Mutating a minibinder against a Suppressor of fused-like protein

The target is a Suppressor of fused-like domain-containing protein from Gammaproteobacteria.

Target sequence, possibly a single domain: MTLTTHIEKHLGKIDKGWALKDEQLPIQVVRFRNQPFEGVTTYVTLGLSDHLLNLKEDKDVLQELVFSTYDRYPSEQIASFMVTFAEYLLSKKRGLLRGDVVGPSSPLIPGVSVNGVYASIPVFFDDDFYVYEGGQLSTVLVWLLPLLDDECSFVKQNGWNSFEDMLESKDPDLLDLDRLSVCP

Starting binder sequence: RVLVEFDYAKFAESLREFGRRKGVEVVFAGSKAIVETDKSELSEEDREELRRLKDPTRIFVRYDGKYEEVK

Here is the predicted structure of the unmutated complex.
Amino acid sequence: MTLTTHIEKHLGKIDKGWALKDEQLPIQVVRFRNQPFEGVTTYVTLGLSDHLLNLKEDKDVLQELVFSTYDRYPSEQIASFMVTFAEYLLSKKRGLLRGDVVGPSSPLIPGVSVNGVYASIPVFFDDDFYVYEGGQLSTVLVWLLPLLDDECSFVKQNGWNSFEDMLESKDPDLLDLDRLSVCP
Amino acid sequence: RVLVEFDYAKFAESLREFGRRKGVEVVFAGSKAIVETDKSELSEEDREELRRLKDPTRIFVRYDGKYEEVK
Repeated sequence: MTLTTHIEKHLGKIDKGWALKDEQLPIQVVRFRNQPFEGVTTYVTLGLSDHLLNLKEDKDVLQELVFSTYDRYPSEQIASFMVTFAEYLLSKKRGLLRGDVVGPSSPLIPGVSVNGVYASIPVFFDDDFYVYEGGQLSTVLVWLLPLLDDECSFVKQNGWNSFEDMLESKDPDLLDLDRLSVCP
Repeated sequence: RVLVEFDYAKFAESLREFGRRKGVEVVFAGSKAIVETDKSELSEEDREELRRLKDPTRIFVRYDGKYEEVK
């Protein structure tokens, strides 16, 4: 079973893709409609896992990125965000651990409030989805959770366990890029 | 920087159809696709057909235990 077959087993067939023109080592973003449910679209990178990324403590990891949001958000803007984020990780050779925060920075796409990224497990999908084990090294599928400014600060100040407790308690709509912060 | 949209589903179907017509296995592996042809080398016409299908997905031919990118 290949990485692509693993992803399609959980998300169904890819319909569309996006890539930067003329890149020799392209990262593609591929789209799965109505995943995890109707009215939601999930996007996955293909190609980030062709490169070893560094974690702290001298560990290396292979990763791909996962992002889910409502259909009203334009796919080309989501794909642009994901390609740009994957290029950032490659340029820094930076792997992501659960609880890592990148940001705050500019809005993830034009016009939305979320401007940071939290590395999580793909909470909307089966437990088997998170890790692909068919290669010599495992590939971790990292779900990008959109954050607001004060949520980025909260994680940095209080740790990811406290933040995840707050998410569980408040149950915000994580697919809504115009959502309000969970921070008081 | 120019982000290009492509019909991945059409690409995948076309490459699978190529595999069926040529009796070779087609494998989709992340950012790339692999045409496995352990019994005979692909003709130049076959390679030209693959050139028309590739991009942005890269296509590799696996023959005699070696991989060669279709360029």

All structures and changes in binding described here are computed predictions, not laboratory measurements.

Q: How does the starting binder, our first incumbent, respond to p.Tyr8Phe, p.Ile34Val and p.Arg58Leu? Its Tyr8 rests against target Ile14, Lys16 and Val30, its Arg58 meets target Pro26, and its Ile34 makes no lasting contact.

A: The design ranks far worse. Those contacts survive, and binder Ser31 adds one with target Leu46, so the contacts do not explain the drop.

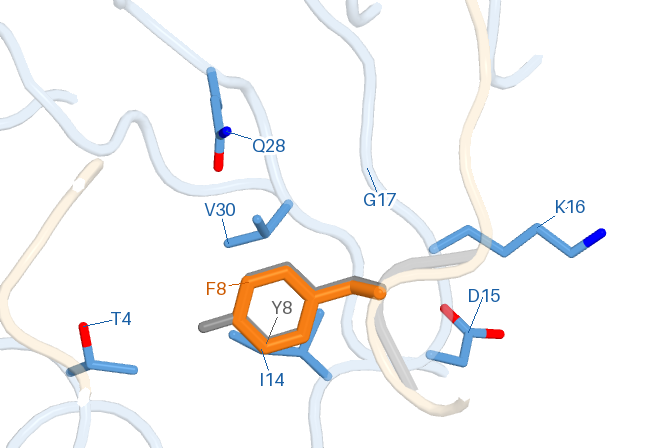
Binder p.Tyr8Phe, old side chain gray and new orange, with target residues including Ile14, Lys16 and Val30 in blue. Only one of the repeated predictions is pictured each time, with dashes for its possible hydrogen bonds; the text counts only contacts that most of the models share.

Q: What about p.Leu3Phe, p.Ala9Gly and p.Ser31Arg? Binder Leu3 lies between a target strand (Trp18, Ala19, Leu20) and helix (Ala79, Ser80). Binder Ala9 touches target Asp15, and binder Ser31 hydrogen-bonds to target Asp50.

A: The modelled interface deteriorates sharply. Binder Arg31 forms a salt bridge with target Asp50, but binder Phe3 trades target Trp18 and Ala19 for Val83, and binder Tyr8 loses target Lys16 and Val30. The larger side chains may push the binder out of position.

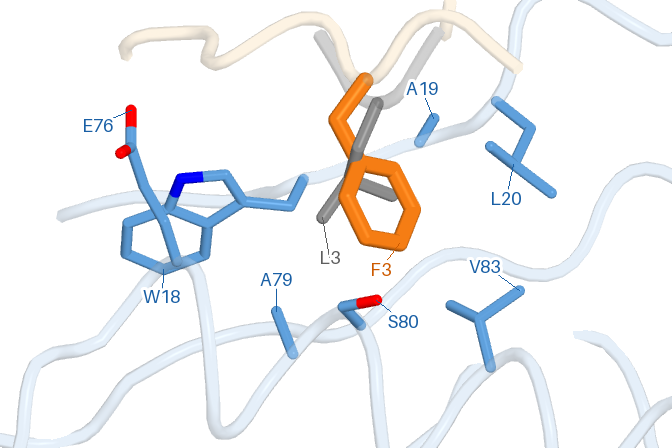
Binder p.Leu3Phe with target Trp18, Leu20, Ser80 and Val83.

Q: What happens with three tyrosines, p.Phe6Tyr, p.Asp7Tyr and p.Ser31Tyr? In the binder's first strand, Phe6 covers target Gly17, Trp18 and Gln28, while Asp7 grazes target Asp15 and Lys16. Binder Ser31 bonds to target Asp50.

A: The calculation strongly disfavors this design and cannot place it reliably. Crowding is plausible, but there are no dependable contacts to check.

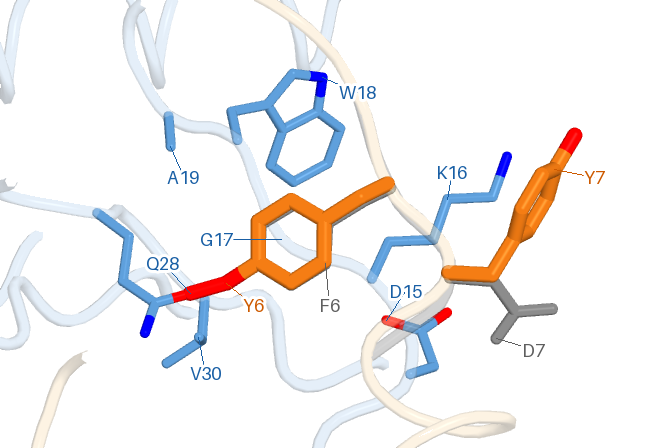
Binder p.Phe6Tyr and p.Asp7Tyr with target Asp15 through Ala19 and Gln28.

Q: How do p.Val4Leu and p.Phe28Ser fare? Binder Val4 pairs its backbone with target Ala19 and leans on target Lys21. Phe28, in the binder's second strand, contacts target Thr2 and Thr4.

A: They rank much lower. Binder Leu4 keeps the backbone bond but leaves target Lys21. Binder Ser28 retains its partners, yet nearby Gly30 loses its bond to target Thr4, perhaps because the aromatic ring supports that loop.

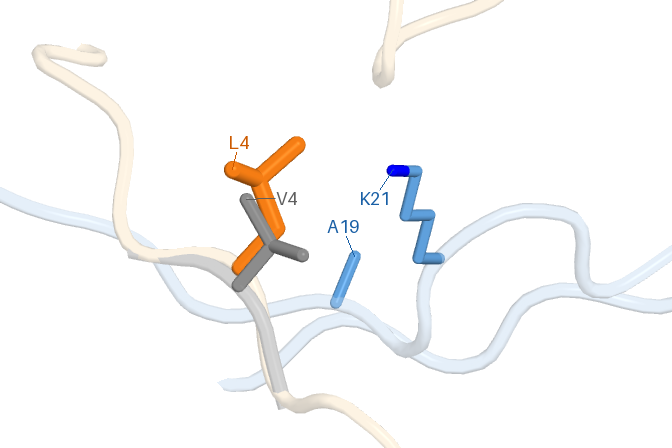
Binder p.Val4Leu beside target Ala19 and Lys21.

Q: What if the same positions take p.Val4His and p.Phe28Gln, joined by p.Lys32Arg? Binder Lys32 forms a salt bridge with target Asp50.

A: This is expected to be a much weaker binder. The salt bridge persists, but binder Val2 loses its backbone bond to target Lys21, and binder Leu3 exchanges target Trp18 for Val83. The first strand seems to shift, though no single mutation can be blamed.

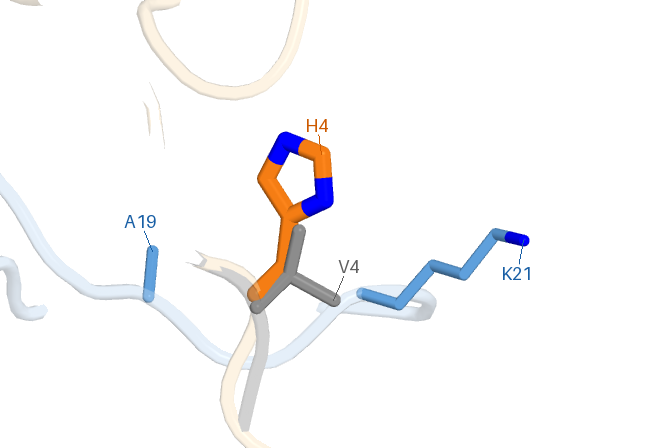
Binder p.Val4His beside target Ala19 and Lys21.

Q: Where do p.Glu5Met and p.Phe6Leu lead? Binder Glu5 lies against target Lys16 and Trp18, pairing charges with the lysine, while binder Phe6 covers target Gly17, Trp18 and Gln28.

A: The design ranks worse. Binder Met5 keeps the packing but cannot form a salt bridge, Leu6 holds only its backbone bond to target Gly17, and binder Tyr8 loses target Val30. Giving up both charge pairing and packing probably contributes.

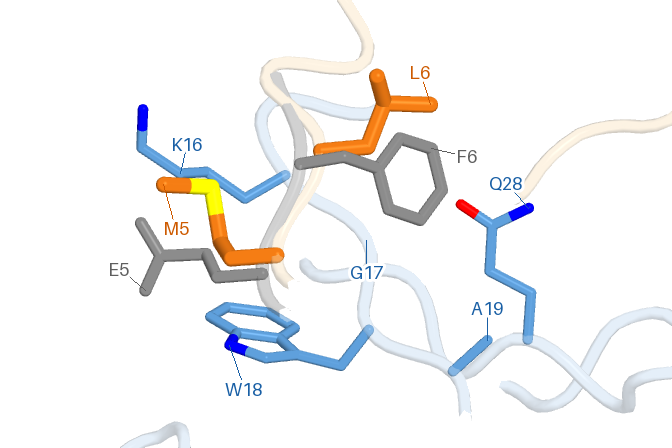
Binder p.Glu5Met and p.Phe6Leu with target Lys16, Gly17, Trp18 and Gln28.

Q: What comes of p.Arg1Ser and p.Arg58Ala? Arg1, at the binder's tip, touches target Leu20, and Arg58, in its fourth strand, touches target Pro26.

A: The modelled interface improves, and this design becomes the incumbent. Both new residues only skim the target, while binder Ser31 gains a backbone hydrogen bond to target Gln28. Removing two long, positive side chains may let the binder settle more comfortably.

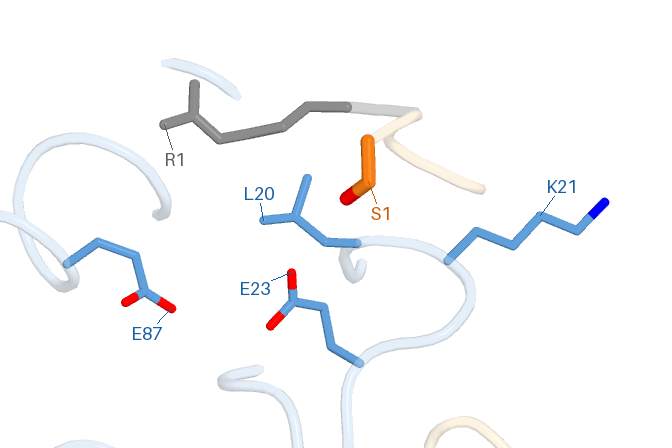
Binder p.Arg1Ser with target Leu20, Lys21 and Glu23.

Q: How does the new incumbent take p.Phe6Ile and p.Gly30Asn? Binder Phe6 sits over target Gly17, Trp18 and Gln28, and binder Gly30 bonds through its backbone to target Thr4.

A: The result ranks far lower. Binder Ile6 keeps the same partners and Asn30 adds a bond to target Asp50. However, binder Ser31 loses its bond to target Gln28, and binder Leu3 and Phe28 lose packing with target Leu20 and Thr4, respectively. The loop may need glycine's flexibility.

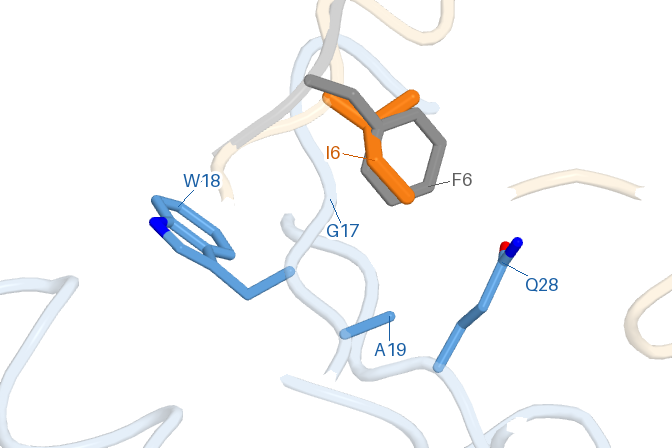
Binder p.Phe6Ile with target Gly17, Trp18 and Gln28.

Q: What is the effect of p.Phe6Trp, p.Ala29Asp and p.Asp55Gln? Binder Phe6 lies across the target's strands, Ala29 brushes target Thr2 and Thr4, and binder Asp55 has no stable partner on the target.

A: This design ranks higher, and all three mutations join the incumbent. Binder Trp6 extends the packing to target Ala19, and binder Asp29 bonds to the backbone of target Leu3. Binder Glu5 and Glu69 gain hydrogen bonds to target Trp18 and Gln24, respectively. The broader ring may help, as may an aspartate at the start of a target helix, where backbone amides are exposed.

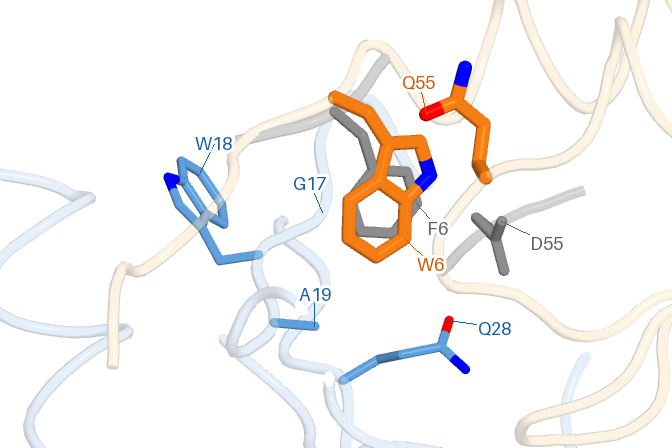
Binder p.Phe6Trp and p.Asp55Gln with target Gly17, Trp18, Ala19 and Gln28.

Q: What about p.Tyr8Ser and p.Glu69Ile? Tyr8, in the binder's first helix, contacts target Ile14, Lys16 and Val30, and binder Glu69 bonds to target Gln24.

A: The pair is heavily disfavored by the calculation, and no trustworthy arrangement emerges. Serine is probably too small to cover that largely nonpolar patch, and isoleucine cannot supply glutamate's hydrogen bond.

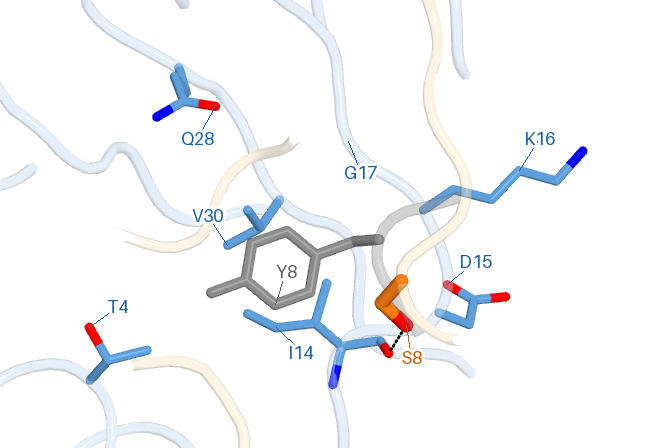
Binder p.Tyr8Ser with target Ile14, Lys16 and Val30.

Q: And p.Tyr8Lys with p.Ser31Tyr? Binder Tyr8 covers that same patch, while binder Ser31 bonds to target Gln28 and Asp50.

A: A much weaker binder is expected, again with uncertain placement. The lysine may be repelled by target Lys16, and tyrosine may overfill the serine's space.

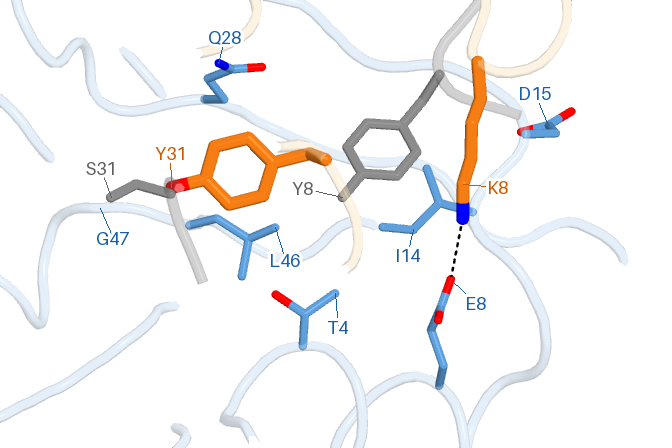
Binder p.Tyr8Lys and p.Ser31Tyr with target Ile14, Asp15, Gln28 and Leu46.

Q: How do p.Val4Met, p.Pro56Gly and p.Lys71Arg compare? Binder Val4 and Pro56 rest on target Lys21 and Ala19, respectively, and binder Lys71 just reaches target Gln24.

A: They rank about level with the incumbent, which stays. Both packing contacts disappear, as does binder Glu69's bond to target Gln24, suggesting that these are dispensable. Binder Met4 preserves the backbone pairing with target Ala19.

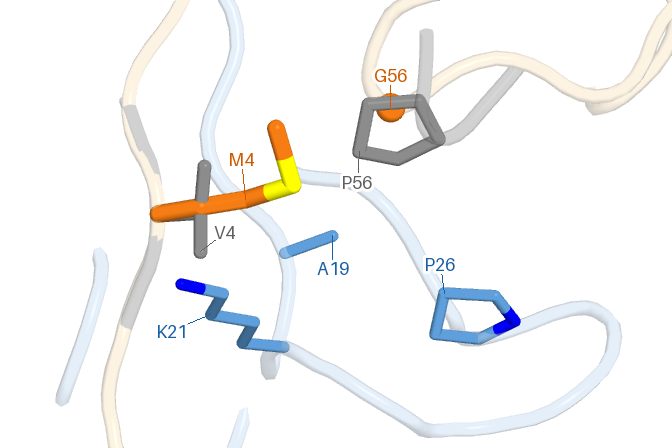
Binder p.Val4Met and p.Pro56Gly with target Ala19, Lys21 and Pro26.

Q: What follows from p.Leu3Lys, p.Asp29Val and p.Gly30Glu? Binder Leu3 nestles among target Trp18, Ala19, Ala79 and Ser80, while binder Asp29 and Gly30 bond to target Leu3 and Thr4.

A: The design ranks far worse and has no reliable docked position. Likely costs include putting a charge in a mostly nonpolar groove and losing both the aspartate's bond and glycine's flexibility.

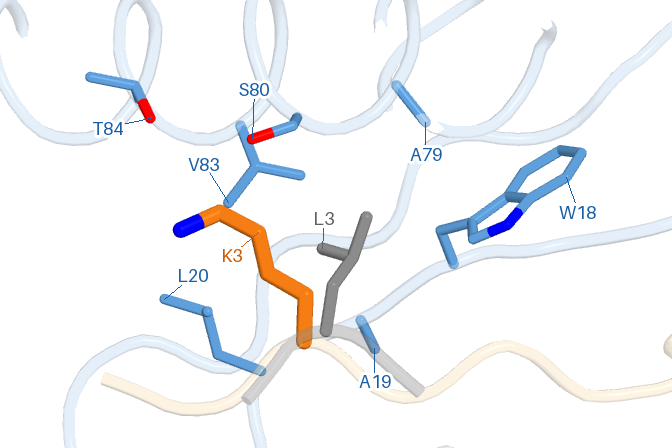
Binder p.Leu3Lys with target Trp18, Ala19, Ala79 and Ser80.

Q: What if p.Val4Met is paired with p.Tyr67Asp? Binder Val4 contacts target Ala19 and Lys21, whereas binder Tyr67 has no regular contact.

A: The ranking is essentially unchanged, and neither mutation is kept. Binder Met4 again retains only the backbone bond. Binder Lys32 loses its salt bridge with target Asp50, so that pairing appears optional.

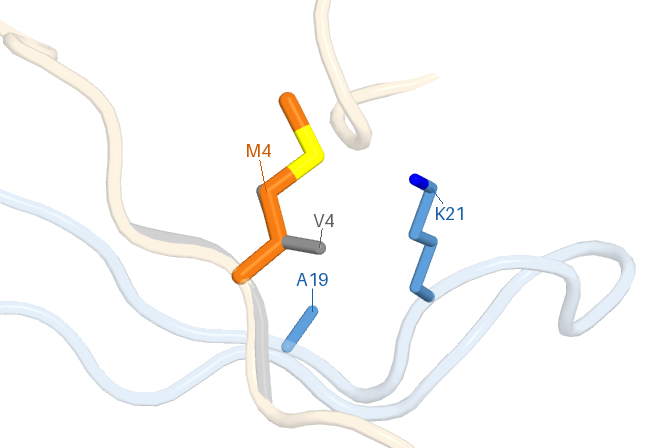
Binder p.Val4Met beside target Ala19 and Lys21.

Q: How do p.Trp6Ser, p.Ala9Gln and p.Pro56Asn fare? Binder Trp6 spans target Gly17, Trp18, Ala19 and Gln28, binder Ala9 pairs backbones with target Asp15, and binder Pro56 touches target Ala19.

A: The calculation has no clear preference, so the incumbent remains. Binder Ser6 hydrogen-bonds to target Gly17 and Gln28, binder Gln9 lies against target Asp15, and binder Asn56 meets target Ala19 and Gln28. Together these may compensate for the missing ring.

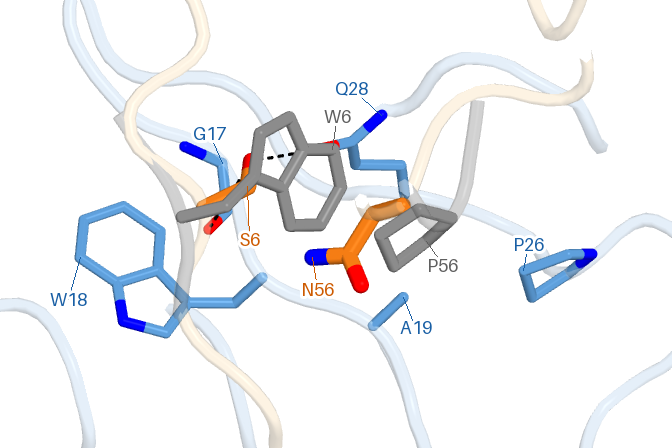
Binder p.Trp6Ser and p.Pro56Asn with target Gly17, Ala19 and Gln28.

Q: What happens with p.Ser1Glu, p.Val4Trp and p.Ser31Lys? In the incumbent, Ser1 bonds to the backbone of target Lys21, Val4 leans on that lysine, and Ser31 bonds to target Gln28 and Asp50.

A: The modelled interface deteriorates. Binder Trp4 keeps valine's contacts, and Lys31 reaches target Pro26, Gln28, Leu46 and Gly47 while bridging to target Asp50. But binder Tyr8, Lys32 and Thr57 lose their links to target Val30, Asp50 and Gln28, respectively. As with arginine, a long residue at binder position 31 may displace other contacts.

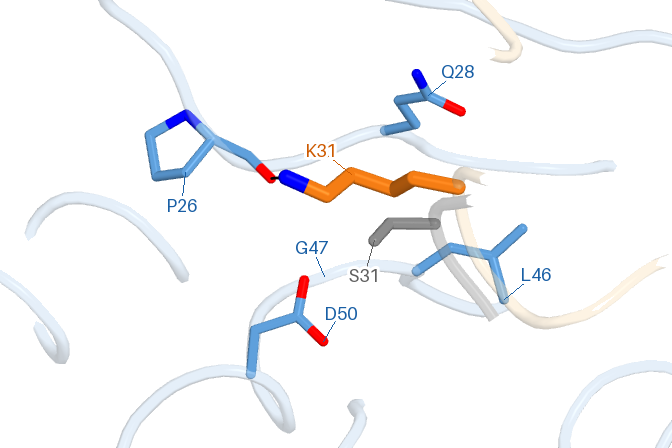
Binder p.Ser31Lys with target Pro26, Gln28, Leu46, Gly47 and Asp50.

Q: Where do p.Val2His, p.Leu3Val and p.Glu5Gln land? Binder Val2 pairs backbones with target Lys21, binder Leu3 occupies the groove beside target Trp18, and binder Glu5 forms a salt bridge with target Lys16.

A: The design ranks about the same and is not adopted. Binder Val3 now touches target Ala19, Leu20, Glu76 and Ser80, and binder Gln5 loses the salt bridge but still bonds to target Trp18. New hydrogen bonds from binder His2 and Ser1 to target Ser80 and Glu76 may offset the loss.

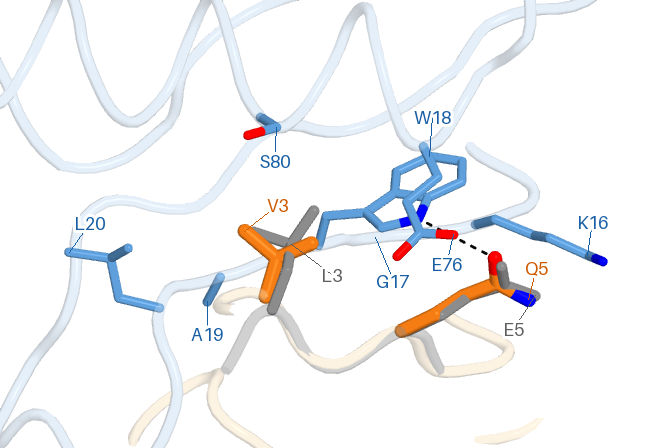
Binder p.Leu3Val and p.Glu5Gln with target Lys16, Trp18, Leu20, Glu76 and Ser80.

The best design overall carries p.Arg1Ser, p.Phe6Trp, p.Ala29Asp, p.Asp55Gln and p.Arg58Ala. It ranks better than the start, and its interface is predicted with confidence.

Its sequence is: SVLVEWDYAKFAESLREFGRRKGVEVVFDGSKAIVETDKSELSEEDREELRRLKQPTAIFVRYDGKYEEVK

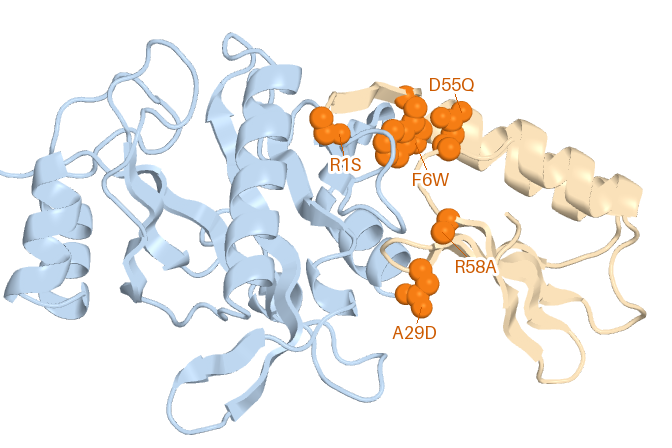
The final complex, target pale blue and binder pale orange, with side chains that differ from the start as orange spheres.

The predictions favor a binder whose positions 2, 4, 6, 8 and 9 form backbone hydrogen bonds along the target from Lys21 to Asp15. Side-chain preferences are inferences, since every mutation comes with others. Binder position 3 suits a modest nonpolar residue, position 5 glutamate or glutamine beside target Trp18, and position 8 tyrosine over target Ile14, Lys16 and Val30. Binder position 6 carries tryptophan in the best design, although a design with a hydrogen-bonding serine there ranks similarly.

A second patch joins binder positions 28 to 32 with target Thr2 through Thr4, Gln28 and Asp50. Here the predictions favor binder Phe28, Asp29, Gly30 and Ser31, and elsewhere small residues at positions 1 and 58. They disfavor designs that replace binder Tyr8, Phe28 or Gly30, put phenylalanine or lysine at position 3, or enlarge position 31, even when the larger side chain makes new contacts of its own.